The target was the regulatory protein RecX from Saccharophagus degradans.

Target sequence: MDYPSVKNAALGLLARREHSEYELRTKLKQKFPVDEELLNTLVGELVGLNYLSDERFAEMYVRVRQSKGFGRERVMRDLQEKGISSELASNCIEQIDTWLETATHVWQKKFGVPAEDYKSRMKQMQFLRYRGFTHQEAERVVAGCTFE

Starting binder: DDEEGTSEEDEALVIRFAEMANKLLEDEEELEKVIKALRRNKSLLIIVAKKDQRPAKILAELVDQ

All structures and binding effects here were model predictions, and experiments might show otherwise.

## Round 1

The edits were p.Leu24Ile and p.Arg54Glu. Binder Leu24, in a loop, had grazed target Arg16, Arg17 and Lys68. Binder Arg54, in helix 4, had salt-bridged target Glu18 and hydrogen-bonded to the backbone of Leu14 and Tyr51. Predicted affinity trailed far behind the baseline, the starting design. No reliable pose emerged, possibly because the new carboxylate repelled target Glu18.

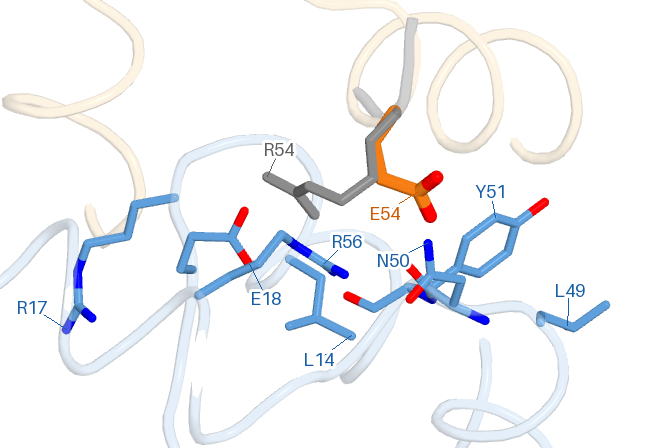
Edit p.Arg54Glu near target Glu18 and Tyr51, with the old side chain gray, the new one orange and target residues blue. In every panel, a dashed line is a polar contact in that particular model; the discussion ignores those that don't recur across predictions.

## Round 2

This round paired p.Glu28Trp with p.Arg54Lys. Binder Glu28, in helix 2, had salt-bridged target Arg16, and Arg54 had paired with target Glu18. With these edits, the binder was predicted to bind far worse, and its placement was uncertain. Lysine kept the charge but not arginine's hydrogen-bonding geometry, while tryptophan removed an acid; either could have mattered.

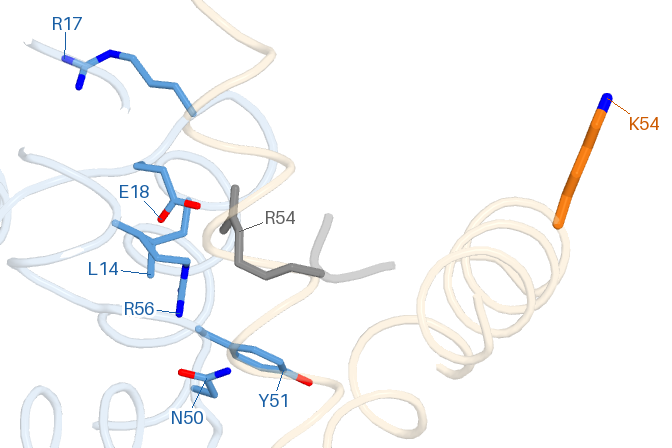
Edit p.Arg54Lys near target Leu14, Glu18 and Tyr51.

## Round 3

Here p.Glu28Trp accompanied p.Arg54Gln, replacing the binder's partners for target Arg16 and Glu18. The target was predicted to be engaged far worse than by the baseline. No dependable pose formed, perhaps because neither neutral replacement could make a salt bridge.

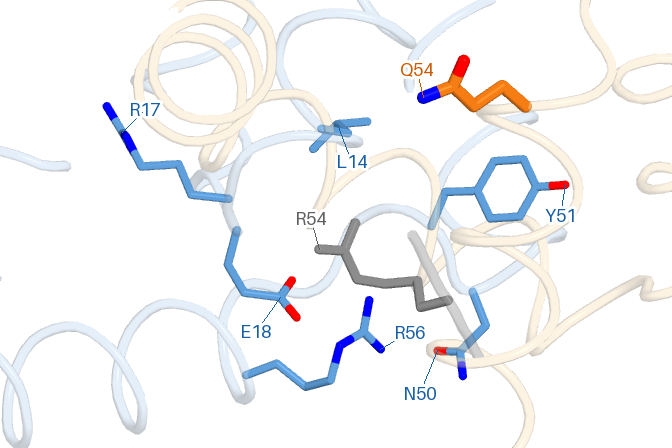
Edit p.Arg54Gln near target Glu18, Asn50 and Tyr51.

## Round 4

The edits were p.Glu26Arg and p.Glu61Pro. Binder Glu26, in the loop, had brushed target Arg17. Binder Glu61, in helix 4, had salt-bridged target Lys7, lain against Leu11 and hydrogen-bonded to Tyr51. Computed affinity fell far below the baseline's, without a trustworthy pose. Proline probably disturbed the helix, and the added arginine may have been repelled by target Arg17.

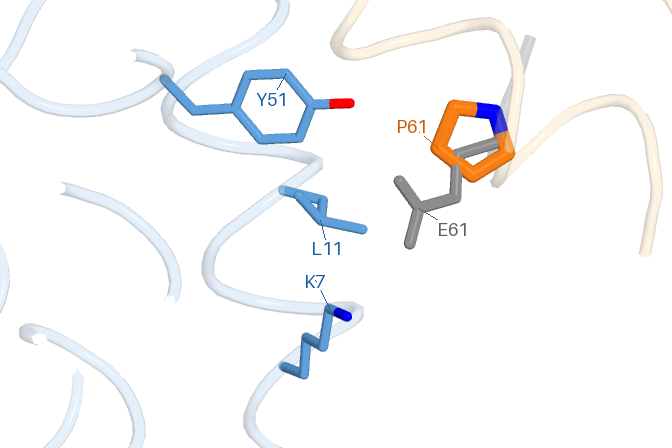
Edit p.Glu61Pro near target Lys7, Leu11 and Tyr51.

## Round 5

This round combined p.Glu28Thr and p.Leu59His. Binder Glu28 had paired with target Arg16, and Leu59, in helix 4, had rested on target Ala15. The variant was expected to bind much worse and could not be placed reliably. Losing the acid, or setting a polar ring against a methyl group, may have been responsible.

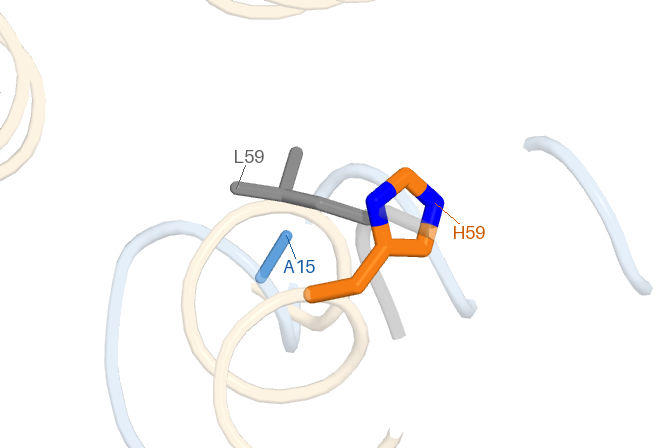
Edit p.Leu59His beside target Ala15.

## Round 6

The edits were p.Glu26Val and p.Gln65Asn. Binder Glu26 had lightly touched target Arg17, and the C-terminal Gln65 had hydrogen-bonded to target Asn8. The target was predicted to be engaged better than by the baseline, and both edits were carried forward.

Binder Val26 made a backbone hydrogen bond to target Arg16, while the shorter Asn65 kept the bond to target Asn8 and added packing against it. Binder Leu24 settled on target Arg17, and binder Glu28 gained a salt bridge to target Lys31, although binder Phe17 and Leu25 lost contacts. A repositioned loop or a snugger terminus could have explained the gain.

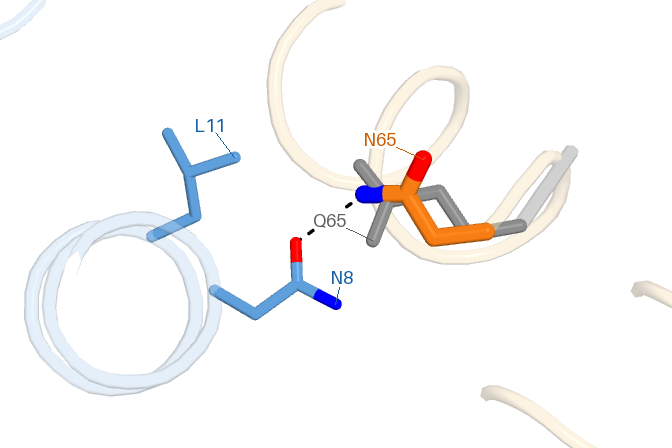
Edit p.Gln65Asn beside target Asn8 and Leu11.

## Round 7

This round paired p.Glu61Pro with p.Leu62Val. Both binder residues had lain against target Leu11, with Glu61 also bonding to target Lys7 and Tyr51. Predicted affinity trailed the new baseline's by a wide margin, and the pose was unresolved. Proline and beta-branched valine both suit helices poorly, which probably unsettled the end of helix 4.

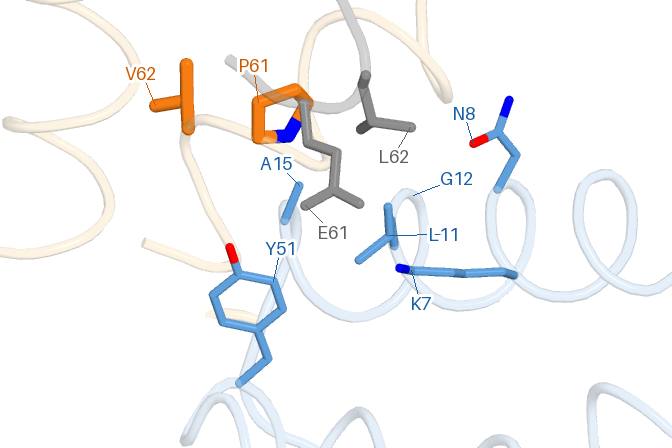
Edits p.Glu61Pro and p.Leu62Val near target Lys7, Leu11 and Tyr51.

## Round 8

The edits were p.Asn22Tyr and p.Arg54Glu. Binder Asn22, in the loop, had hydrogen-bonded to the backbone of target Arg16 and Glu18; binder Arg54 had salt-bridged that glutamate. The binder was expected to bind far worse, with no credible pose. Charge reversal was again a suspect, though tyrosine might also have crowded the loop.

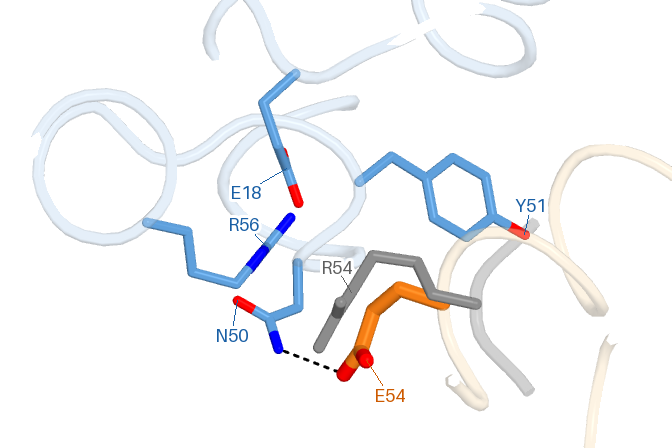
Edit p.Arg54Glu near target Glu18, Tyr51 and Arg56.

## Round 9

Here p.Ala21Ile joined p.Arg54Gln. Binder Ala21, in the loop, had skimmed target Ala15 and Arg16, while Arg54 had contacted target Glu18 and Tyr51. Modelled engagement was much poorer than the baseline's, and placement was uncertain. The missing positive charge seemed the likelier cause, although the bulkier isoleucine was not tested alone.

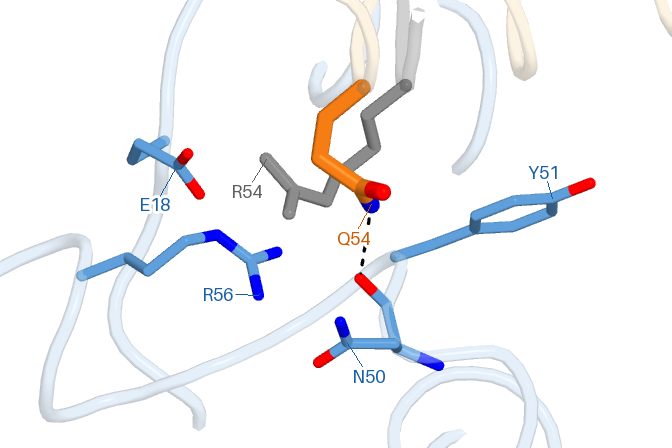
Edit p.Arg54Gln near target Glu18 and Tyr51.

## Round 10

The edits were p.Ala21Arg and p.Ile58Pro. Binder Ala21 had made only glancing contact, whereas Ile58, in helix 4, had nestled among target Leu11, Leu14, Ala15 and Tyr51. Computed affinity dropped far below the baseline's, leaving no reliable pose. Proline likely compromised both the helix and this hydrophobic packing, and the arginine added like charge near target Arg16.

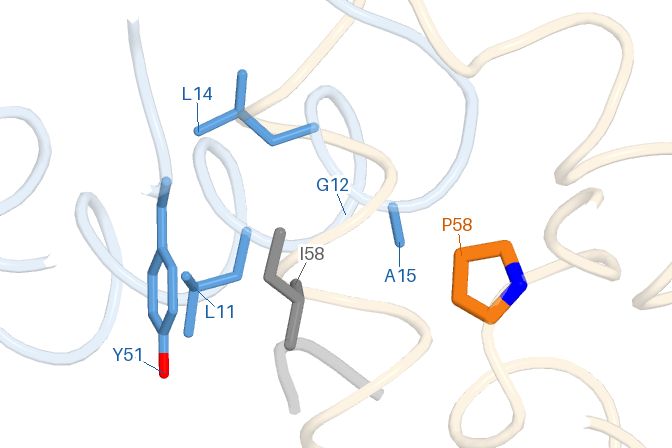
Edit p.Ile58Pro among target Leu11, Leu14, Ala15 and Tyr51.

## Round 11

This round combined p.Leu62Gln and p.Asn65Tyr. Binder Leu62 had covered target Leu11, and Asn65 had hydrogen-bonded to target Asn8. The variant was expected to bind far worse, and its pose was doubtful. Glutamine was probably a poor partner for leucine, and tyrosine may not have fitted where a small amide had.

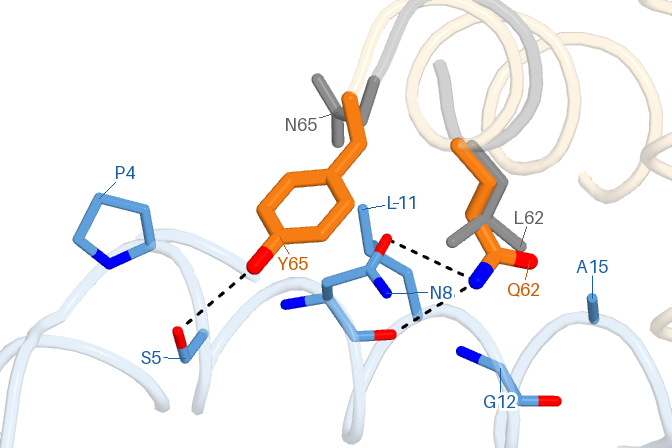
Edits p.Leu62Gln and p.Asn65Tyr near target Asn8 and Leu11.

## Round 12

The edits were p.Arg54Leu and p.Leu62Ile, at binder positions that had contacted target Glu18 and Tyr51, and target Leu11, respectively. The target was predicted to be engaged far worse, with no dependable pose. Leucine could not pair with an acid, which probably mattered more than the conservative change at position 62.

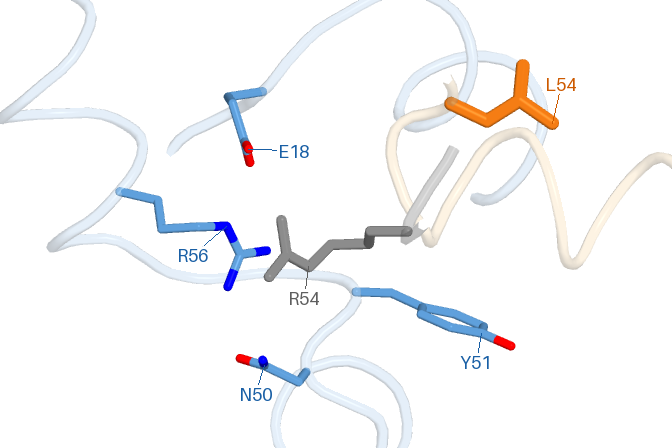
Edit p.Arg54Leu near target Glu18 and Tyr51.

## Round 13

This round paired p.Asn22Gly with p.Leu24Glu. Binder Asn22 had bonded to the backbone of target Arg16 and Glu18, and Leu24 had leaned on target Arg17. Predicted affinity exceeded the baseline's, and both edits were carried forward.

Binder Gly22 retained only the backbone bond to target Arg16. Binder Glu24 kept the packing on target Arg17 and added a salt bridge, while binder Leu59 left target Ala15. An acid likely suited this basic patch, though glycine's flexibility might also have helped.

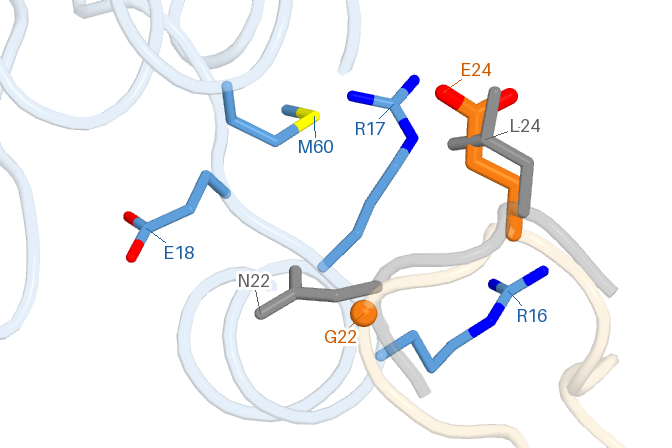
Edits p.Asn22Gly and p.Leu24Glu near target Arg16, Arg17 and Glu18.

## Round 14

The edits were p.Ile58Glu and p.Glu61Met. Binder Ile58 had filled the hydrophobic patch around target Leu11 and Leu14, and Glu61 had bonded to target Lys7 and Tyr51. The binder was predicted to bind much worse than the new baseline, and no convincing pose appeared. The pair probably put charge on a nonpolar surface while removing it where it had a partner.

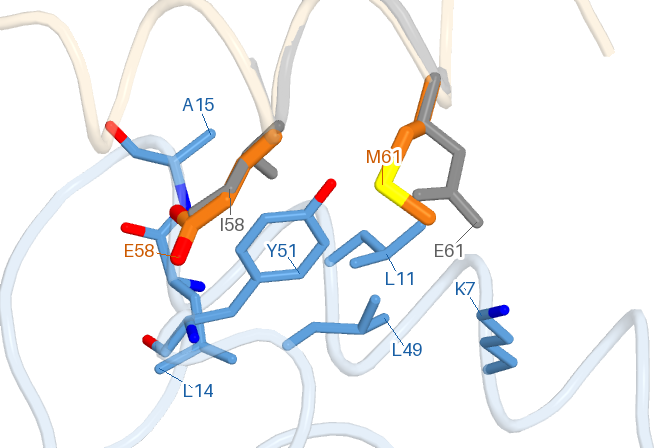
Edits p.Ile58Glu and p.Glu61Met near target Lys7, Leu11, Leu14 and Tyr51.

## Round 15

Here p.Glu24Gln accompanied p.Arg54Gln. Binder Glu24 had salt-bridged target Arg17; binder Arg54 had salt-bridged target Glu18, bonded to the Asn50 backbone and lain against Tyr51 and Arg56. Modelled engagement was far worse than the baseline's.

Binder Gln24 merely grazed target Arg16, and Gln54 kept only the packing on target Tyr51. Binder Gly22 lost its backbone bond and Glu28 its salt bridge. Extra packing by binder Val26 and Leu31 apparently could not offset the missing charge pairs.

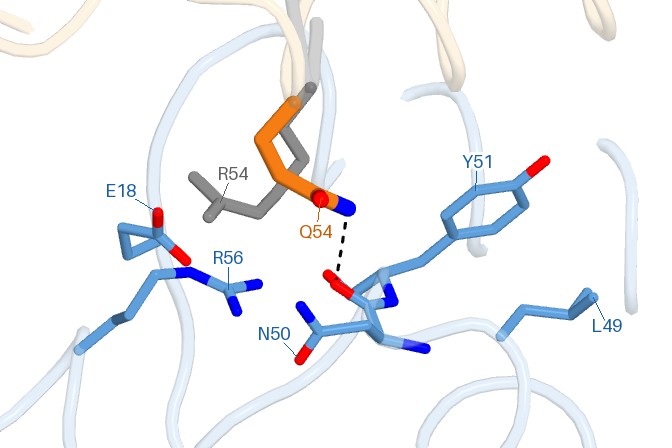
Edit p.Arg54Gln near target Glu18, Asn50, Tyr51 and Arg56.

## Round 16

The edits were p.Arg54Gln and p.Glu61Trp, replacing the binder's partners for target Glu18 and Lys7. Computed affinity lagged far behind the baseline's, and the binder could not be placed reliably. Helix 4 had probably lost its charged anchors on both sides of Ile58.

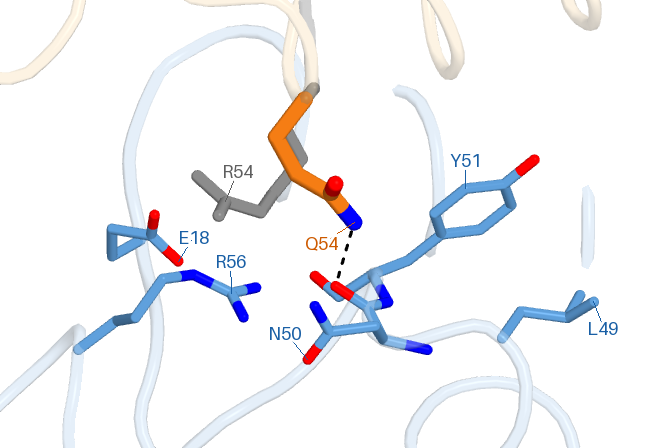
Edit p.Arg54Gln near target Glu18, Asn50 and Tyr51.

## Round 17

This round combined p.Asp27Ser and p.Pro55Arg. Binder Asp27, in the loop, had brushed target Arg16, and Pro55, in helix 4, had grazed target Ala15. With these edits, the binder was predicted to bind better than the baseline, and both were kept.

Binder Ser27 still only brushed target Arg16, but binder Arg55 hydrogen-bonded to the backbone of target Ala15. Binder Leu31 gained packing on that alanine, while Leu62 left target Asn8. The new hydrogen bond was a reasonable explanation, though neither edit was isolated.

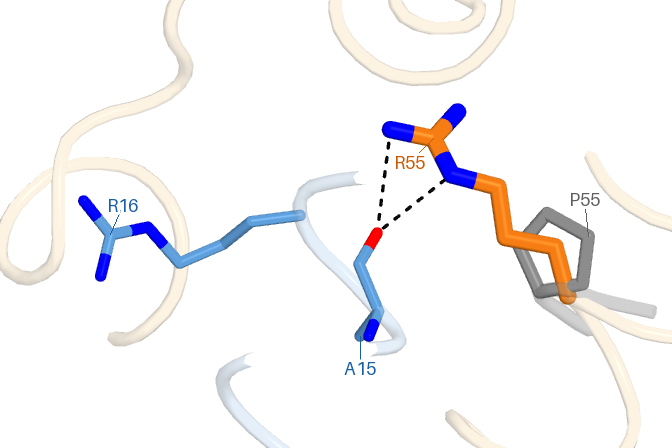
Edit p.Pro55Arg near target Ala15 and Arg16.

## Final design

The best design came from round 17 and carried p.Asn22Gly, p.Leu24Glu, p.Glu26Val, p.Asp27Ser, p.Pro55Arg and p.Gln65Asn. It was predicted to bind far better than the starting binder, with a confidently modelled interface.

Final binder: DDEEGTSEEDEALVIRFAEMAGKELVSEEELEKVIKALRRNKSLLIIVAKKDQRRAKILAELVDN

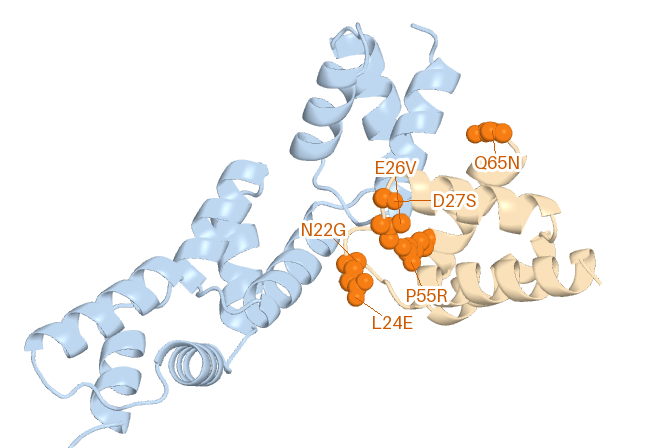
The final complex, with the target pale blue, the binder pale orange and side chains that differ from the start as orange spheres.

## What the predictions favored

Binder helix 4 carried most of the interface. The predictions favored Arg54 against target Glu18, despite nearby target Arg56, and Glu61 against target Lys7 and Tyr51. They favored aliphatic Ile58 and Leu62 over the patch around target Leu11, a hydrogen-bond donor at 55 for the target Ala15 backbone, and a small amide at 65 for target Asn8.

Elsewhere, binder Val26 bonded through its backbone to target Arg16, binder Glu28 paired with target Lys31, and binder Leu31 covered target Gly12, Ala15 and Arg16. An acid at binder position 24 also appeared helpful, although its salt bridge to target Arg17 was not among the final contacts.

The predictions disfavored replacing binder Arg54, even with lysine, removing the acids at 28 or 61, and placing proline at 58 or 61 or polar side chains at 58, 59 or 62. Because every edit came in a pair, these preferences remained inferences.